# Side-chain replacements in a minibinder against inosine-5'-monophosphate dehydrogenase

The target is inosine-5'-monophosphate dehydrogenase from Pseudoalteromonas, possibly a single domain of it, with this sequence: MFDLKVHHVMSRSFLSLSPDLELTAAIALLKKHQVIGAPVVDEQQQLVGYLSEQDCLAPLTINSYFCDGRITVADVMHQDVLTTSTQTPLLEVALKMQQPHKPKQYPVVEQNKVIGIVSRTQVLHALSRSYQSCNAA

The starting design is a minibinder of 77 residues: PSREEIKKLIKLLLVSFFRRGEYMERFSRRFLRKLIREGLMSREELIEIFREFYREYSYLFSQSEEELERIFKRLIQ

The two are predicted to dock like this:
Amino acid sequence: MFDLKVHHVMSRSFLSLSPDLELTAAIALLKKHQVIGAPVVDEQQQLVGYLSEQDCLAPLTINSYFCDGRITVADVMHQDVLTTSTQTPLLEVALKMQQPHKPKQYPVVEQNKVIGIVSRTQVLHALSRSYQSCNAA
Amino acid sequence: PSREEIKKLIKLLLVSFFRRGEYMERFSRRFLRKLIREGLMSREELIEIFREFYREYSYLFSQSEEELERIFKRLIQ
């Protein structure tokens, strides 16, 4: 049996956002990178928040009626971010992801710096490879 | 926007603020204070709208009306 850890499957190339970035520019980046959310980091790569497309709905709806005001990522981002670490067993992340209302991806943080992203898709892909290797004739 | 539209937008904001929460505090404070500053709503009207919101959405929250109203009053202060 293979003991996978987060660092074995995490993406080290990922979109991160500045808290000062204008909200619509952030949404364009989410679309360009084909992700539904991204960690928000400061100039030292410290995790300060997380922005999802869901977080943008109310502010943009309101702004469509008033057509003014600059909205930043910091104005709408979720600050209480669930994270994981490089040494966390992959099975532990997989179990957490199966719980209701848990995020579909986790920033991977070491010393409060974001060094990667692990998503449900990446977890499933790794588990699928392990299953195929186990059952190969 | 009409007064009814503004009321609906306030309720949308309050669902987001109290459920996803306090992470939208800067945006929420700015929007609500703008309504007061521009004469679109008074503080008394905003409190009344909050109470309507609580009656409609109380099933979503474990906190009492008094607790949420205190937070809301600080938000529009």

The site includes a helical stretch of the target that displays the largely nonpolar side chains of A58, P59, I62, Y65 and F66. Around them lie the target's acidic D55, D68 and D75 and a loop running from M77 to D80. The binder faces this surface with its first two helices and the loop that joins them. All structures and outcomes here are computed, and none is measured. Each variant is built on the running best, initially the starting design, and compared with it.

Variant 1. The replacement K34R falls in the binder's second helix, where lysine rests against the target's D68 and forms a salt bridge with it. The variant comes out level in the prediction. Arginine keeps the salt bridge, touches the target's F66 and hydrogen-bonds to the backbone of its C67, while binder L40 also reaches F66. Either positive side chain seems to serve, and the added contacts bring no evident benefit. K34 stays.

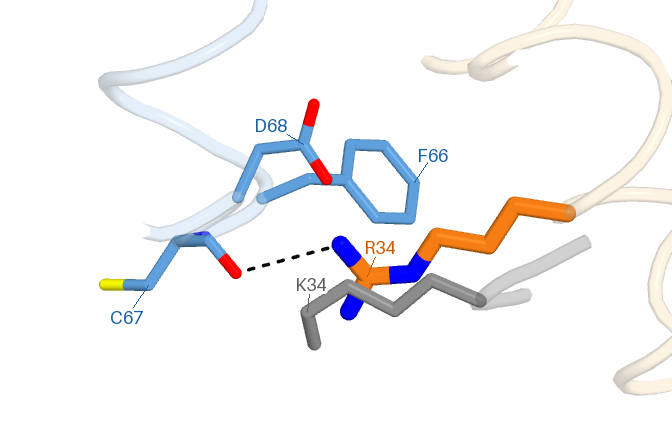
K34R is shown with the old side chain in gray, the new one in orange and target residues F66, C67 and D68 in blue. Here and below, any dashes link polar atoms that lie close in one sampled model; a bond that most other predictions lack is treated as absent in the text.

Variant 2. In the binder's first helix, I6V shortens a side chain that lies against the target's F66. The prediction is essentially unchanged. Valine, one carbon smaller, only grazes F66, which suggests that a close fit at this spot is not critical. The running best keeps I6.

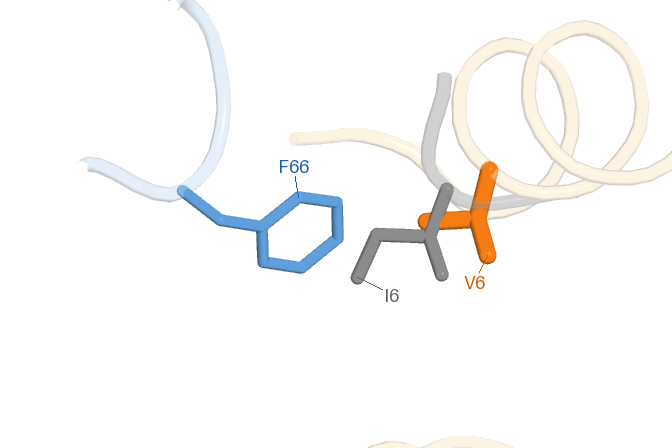
I6V is shown beside the target's F66.

Variant 3. F27Y adds a hydroxyl to a ring in the binder's second helix that sits among target residues P59, I62, I71 and D75. This comes out neither ahead nor behind in the prediction. Tyrosine hydrogen-bonds to the backbone of P59 and trades I62 for the target's V76, while binder R20 loses its contact with target Q54. The gains and losses may cancel, and F27 is retained.

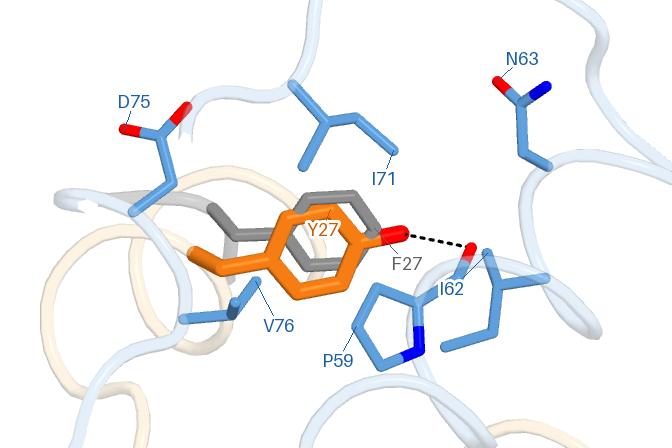
F27Y is shown among target residues P59, I62, N63, I71, D75 and V76.

Variant 4. L9D puts aspartate in the binder's first helix, in place of a leucine that touches the target's I62, Y65 and F66. The variant comes out behind in the prediction and is dropped. It has no reliable modelled placement on the target, so its contacts cannot be read. A likely cause is the cost of taking a charged group out of water and pressing it against nonpolar side chains.

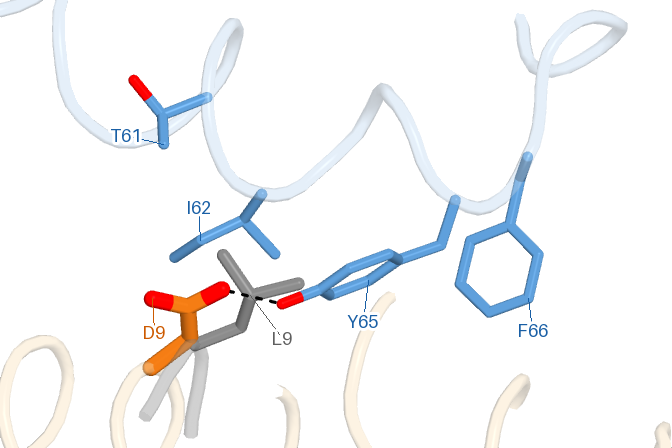
L9D is shown with the target's T61, I62, Y65 and F66.

Variant 5. S16A and F31D are made together. Binder S16, in the first helix, only brushes the target's A58, while binder F31, in the second, lies against the target's I62 and F66. In the prediction the pair falls behind, and neither replacement is kept. How this variant would sit on the target is uncertain. Exchanging an aromatic ring for a charge on a hydrophobic patch is the more plausible cause, though the two effects are not separated.

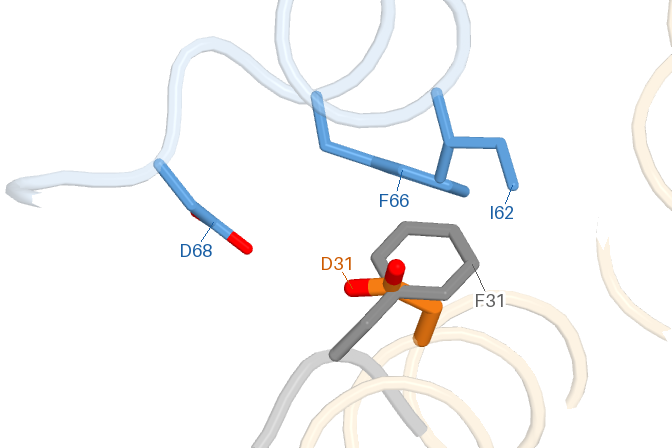
F31D is shown with target residues I62, F66 and D68.

Variant 6. Y23F removes the hydroxyl from a tyrosine in the binder's loop that leans on the target's H78. The predicted result is a tie with the running best. Phenylalanine still meets H78 and also touches the target's D55, so the hydroxyl appears to contribute little. The replacement is not carried forward.

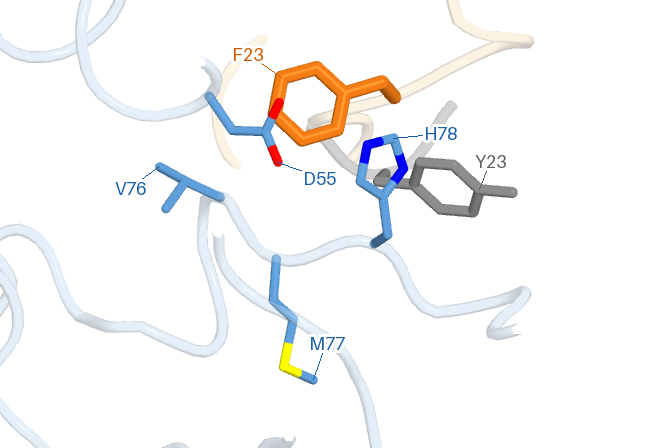
Y23F is shown near the target's D55, V76, M77 and H78, with the old binder laid onto the new pose.

Variant 7. Next along the binder's loop, M24Y replaces a methionine that contacts the target's P59 and V76. The variant comes out about even in the prediction. Tyrosine keeps both partners, lies against the target's D55 and hydrogen-bonds to its backbone. Elsewhere, binder E5 parts from target Y65 and binder F27 from target I71. Making room for the ring may offset what the new bond offers, and M24 remains.

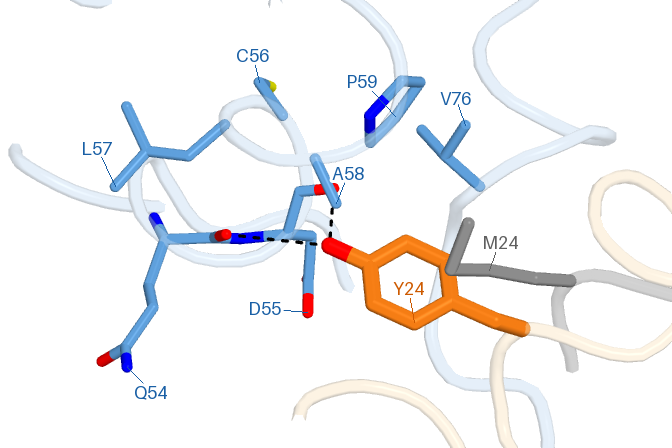
M24Y is shown with target residues Q54 through P59 and V76.

Variant 8. L9P and L13D both alter the binder's first helix, where L9 touches the target's I62, Y65 and F66, and L13 also meets I62. The prediction puts this variant behind, so both leucines stay. No dependable bound arrangement emerges. Proline lacks the backbone hydrogen that a helix needs, and aspartate is poorly suited to a nonpolar partner, so either replacement or both could be responsible.

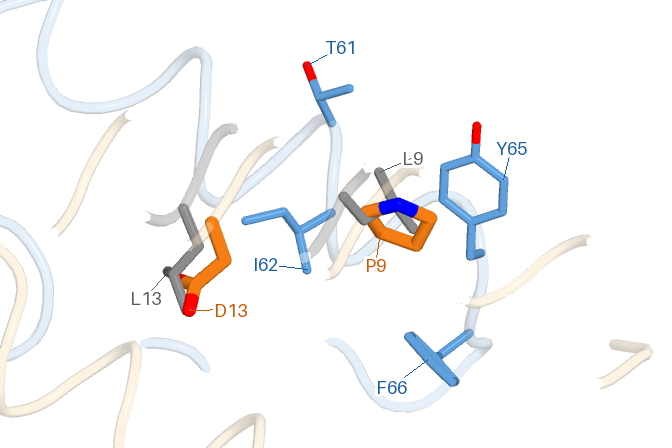
L9P and L13D are shown with the target's T61, I62, Y65 and F66.

Variant 9. F31L exchanges the second-helix ring that rests on the target's I62 and F66 for a smaller aliphatic side chain. It holds level in the prediction. Leucine keeps F66 but loses I62. Binder Y23 gains a hydrogen bond to the backbone of target D55, binder M24 and R26 reach target A58 and A74 respectively, and binder E5 leaves target Y65. Taken with variant 5, this suggests that hydrophobic character matters more here than the ring itself. F31 stays.

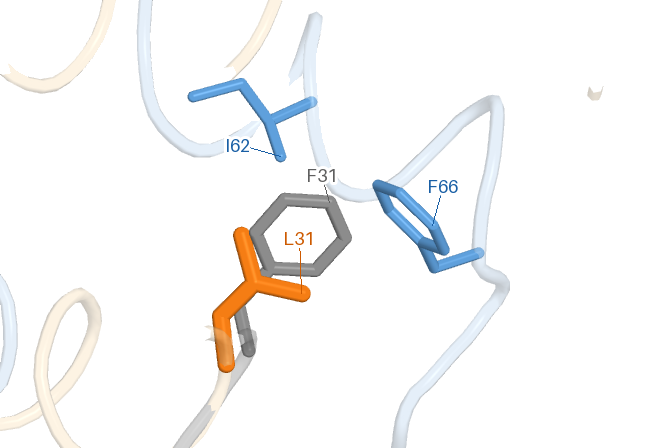
F31L is shown beside the target's I62 and F66.

Variant 10. S16V puts a branched nonpolar side chain in the binder's first helix, where serine makes only glancing contact with the target's A58. The prediction shows no real change. Valine comes no more firmly against A58 than serine does, so the position probably lies too far toward the edge for this change to matter. S16 is kept.

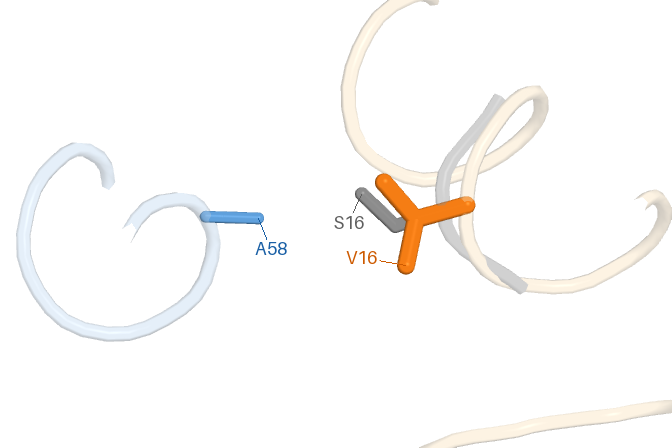
S16V is shown beside the target's A58.

Variant 11. Y23N in the binder's loop is combined with F27D in its second helix. The tyrosine touches the target's H78, and the phenylalanine its P59, I62, I71 and D75. Together they come out behind in the prediction and are discarded. The variant cannot be placed on the target with confidence. F27D is the likelier cause, since it removes a well-surrounded ring and brings a negative charge near D75, but Y23N may share the blame.

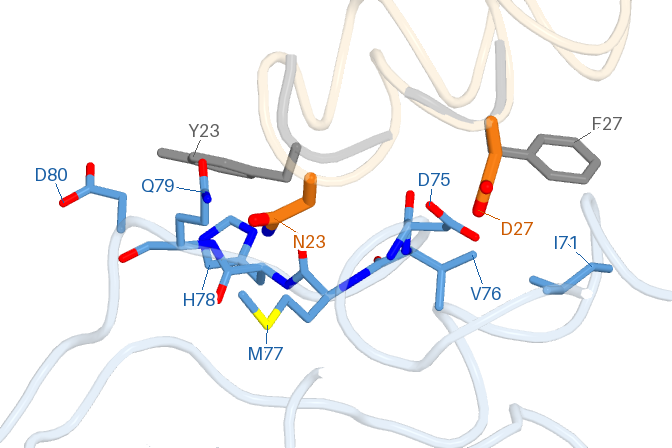
F27D and Y23N are shown near the target's I71 and D75 through D80, with the variant laid onto the earlier design's pose.

Variant 12. L13V trims a leucine in the binder's first helix that contacts the target's I62. Variant and running best finish about equal in the prediction. Valine scarcely reaches I62, while binder M24 picks up target A58 and binder L40 picks up target F66. A smaller nonpolar residue seems tolerable, perhaps because of those adjustments. L13 remains.

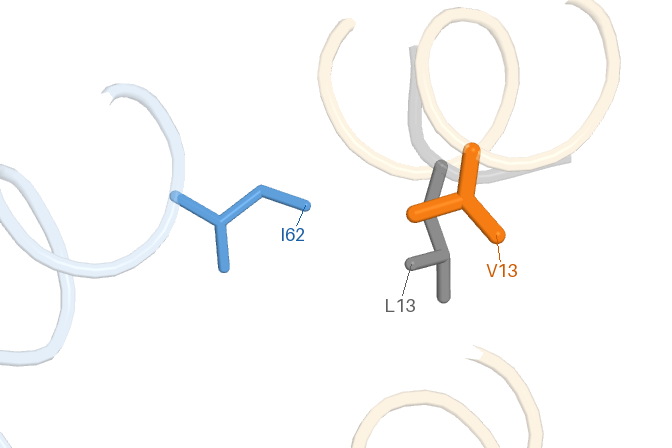
L13V is shown beside the target's I62.

Variant 13. Y23A cuts the binder's loop tyrosine, which lies against the target's H78, down to a methyl group. The variant comes out ahead in the prediction and becomes the running best. Alanine still touches H78, and binder M24 gains target A58, while binder E5 and R20 lose their contacts with target Y65 and Q54 respectively. These shifts do not clearly explain the gain. Since phenylalanine makes no difference here, one possibility is that either ring crowds the loop and alanine lets it settle more easily.

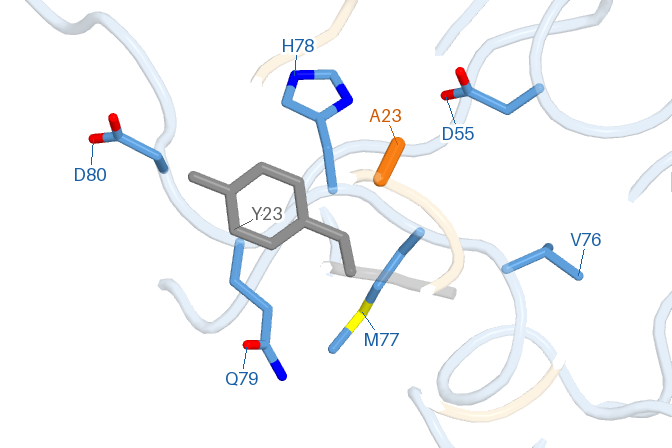
Y23A is shown with target residues D55 and V76 through D80.

Variant 14. E22Y and M24N change the binder's loop on either side of A23. E22 has no lasting contact with the target, while M24 touches the target's A58, P59 and V76. The prediction places the pair ahead, and both replacements join the running best. Y22 only skims the target's M77, H78 and Q79. N24 keeps P59 and V76, hydrogen-bonds to the backbone of target D55, and makes a backbone-to-backbone bond with V76. Binder R20 gains hydrogen bonds to target S52 and Q54, whereas binder L9 leaves target F66 and binder L12 leaves target A58 and T61. Better polar pairing around the loop seems to outweigh the lost helix packing, although this variant alone cannot assign the credit.

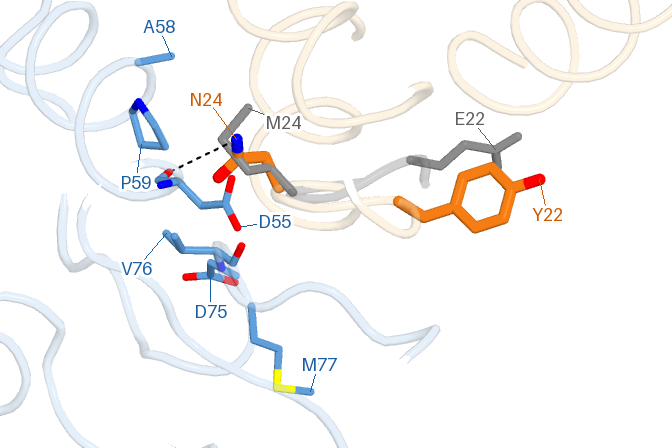
M24N and E22Y are shown with the target's D55, A58, P59, D75, V76 and M77.

Variant 15. N24M restores methionine to the binder's loop while leaving Y22 in place. The asparagine it replaces touches the target's P59 and V76 and bonds to the backbones of its D55 and V76. This reversal comes out behind in the prediction, so N24 stays. Methionine keeps the V76 backbone bond and regains target A58, and binder L12 recovers its contacts, but the bond to D55 disappears. Also lost are binder G21's backbone bond to target D80, binder A23's contact with D55 and binder E25's hydrogen bond to target Q79. Asparagine therefore matters in its own right, at least alongside Y22. Tyrosine at position 24 also bonds to D55 in variant 7, without benefit, so the advantage may lie in making that bond with a compact side chain that lets its neighbours engage.

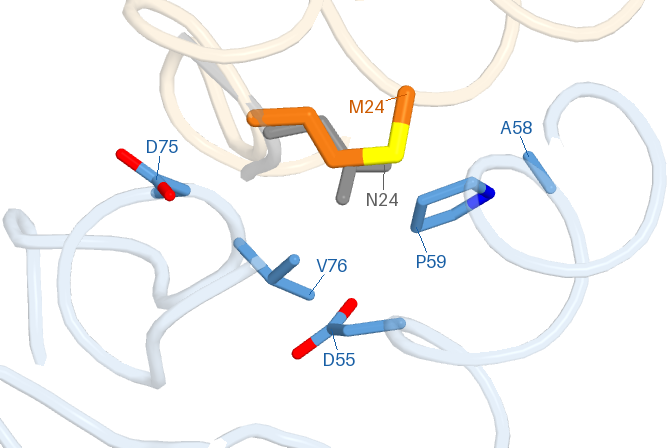
N24M is shown with target residues D55, A58, P59, D75 and V76.

Variant 16. K8E reverses the charge of a residue in the binder's first helix that has no persistent contact with the target. In the prediction it comes out ahead, and it is carried forward. Glutamate has no regular partner on the target either, so contacts do not explain the result. It might ease repulsion among the binder's nearby lysines, including K7 and K11, or act through overall charge, but both ideas are conjecture.

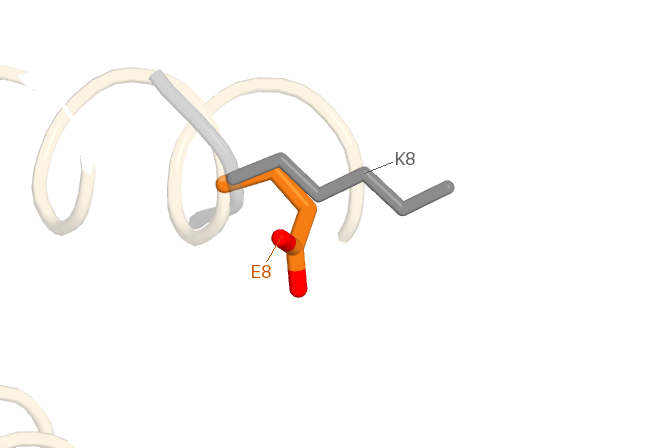
K8E is shown with no target residue close enough to be drawn.

Variant 17. G21Y and Y22Q alter adjacent positions in the binder's loop. G21 forms backbone-to-backbone hydrogen bonds with the target's Q79 and D80, and Y22 lightly brushes the target's M77, H78 and Q79. The variant comes out far behind in the prediction, and neither replacement is kept. Y21 rests against D80 without the backbone bonds, and Q22 just grazes M77. Binder R20 loses target Q54 and binder A23 loses H78, although binder L12 returns to target A58 and T61 and binder L35 to target F66. Glycine probably permits a backbone shape or close approach that tyrosine cannot match, though Y22Q may also contribute.

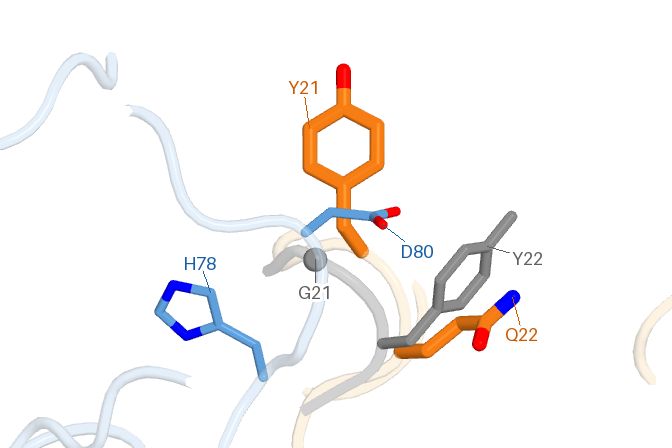
G21Y and Y22Q are shown with the target's H78 and D80.

The best design overall is variant 16, which carries K8E, E22Y, Y23A and M24N. It comes out far ahead of the starting design in the prediction, and its interface is modelled with confidence. Its sequence is: PSREEIKELIKLLLVSFFRRGYANERFSRRFLRKLIREGLMSREELIEIFREFYREYSYLFSQSEEELERIFKRLIQ

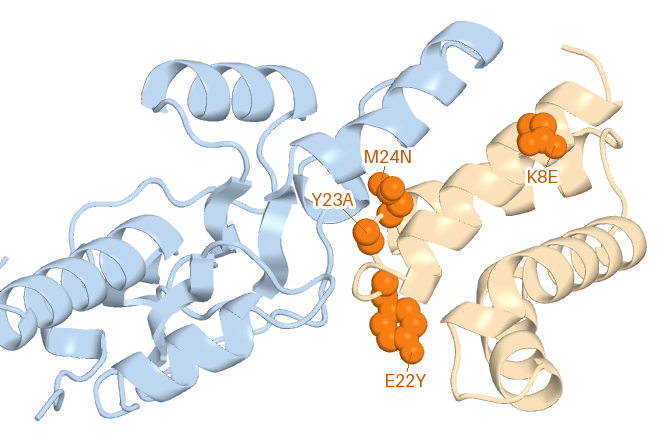
The whole final complex is shown with the target in pale blue, the binder in pale orange and the side chains that differ from the start as orange spheres.

Against this target, the predictions favor a binder with a hydrophobic face across its two helices. Binder I6, L9, L13 and F31, with P1 at the chain's start, cover the target's I62, Y65 and F66, while binder F27 fits among the target's P59, I62 and I71. Conservative replacements on this face are tolerated without gain. Aspartate there, or proline within the helix, is best avoided: every such variant falls behind, although only L9D is tested alone.

Around that face, the favored design sets positive side chains against the target's acids: binder R20 with target D55, binder R26 and R30 with target D75, and binder K34 with target D68. Only position 34 is varied, and arginine serves as well as lysine. Away from the interface, glutamate is preferred to lysine at binder position 8, for reasons that remain unclear.

In the binder's loop, the predictions favor small residues at the positions closest to the target. Glycine at 21 pairs with the backbone of target Q79 and D80, alanine at 23 sits against target D55 and H78, and asparagine at 24 bonds to the backbones of target D55 and V76. Tyrosine at 22 accompanies them, though its own contribution is not isolated. Bulky side chains at 21, 23 and 24 are best avoided, since extra packing elsewhere does not appear to repay the loss of the loop's hydrogen bonds.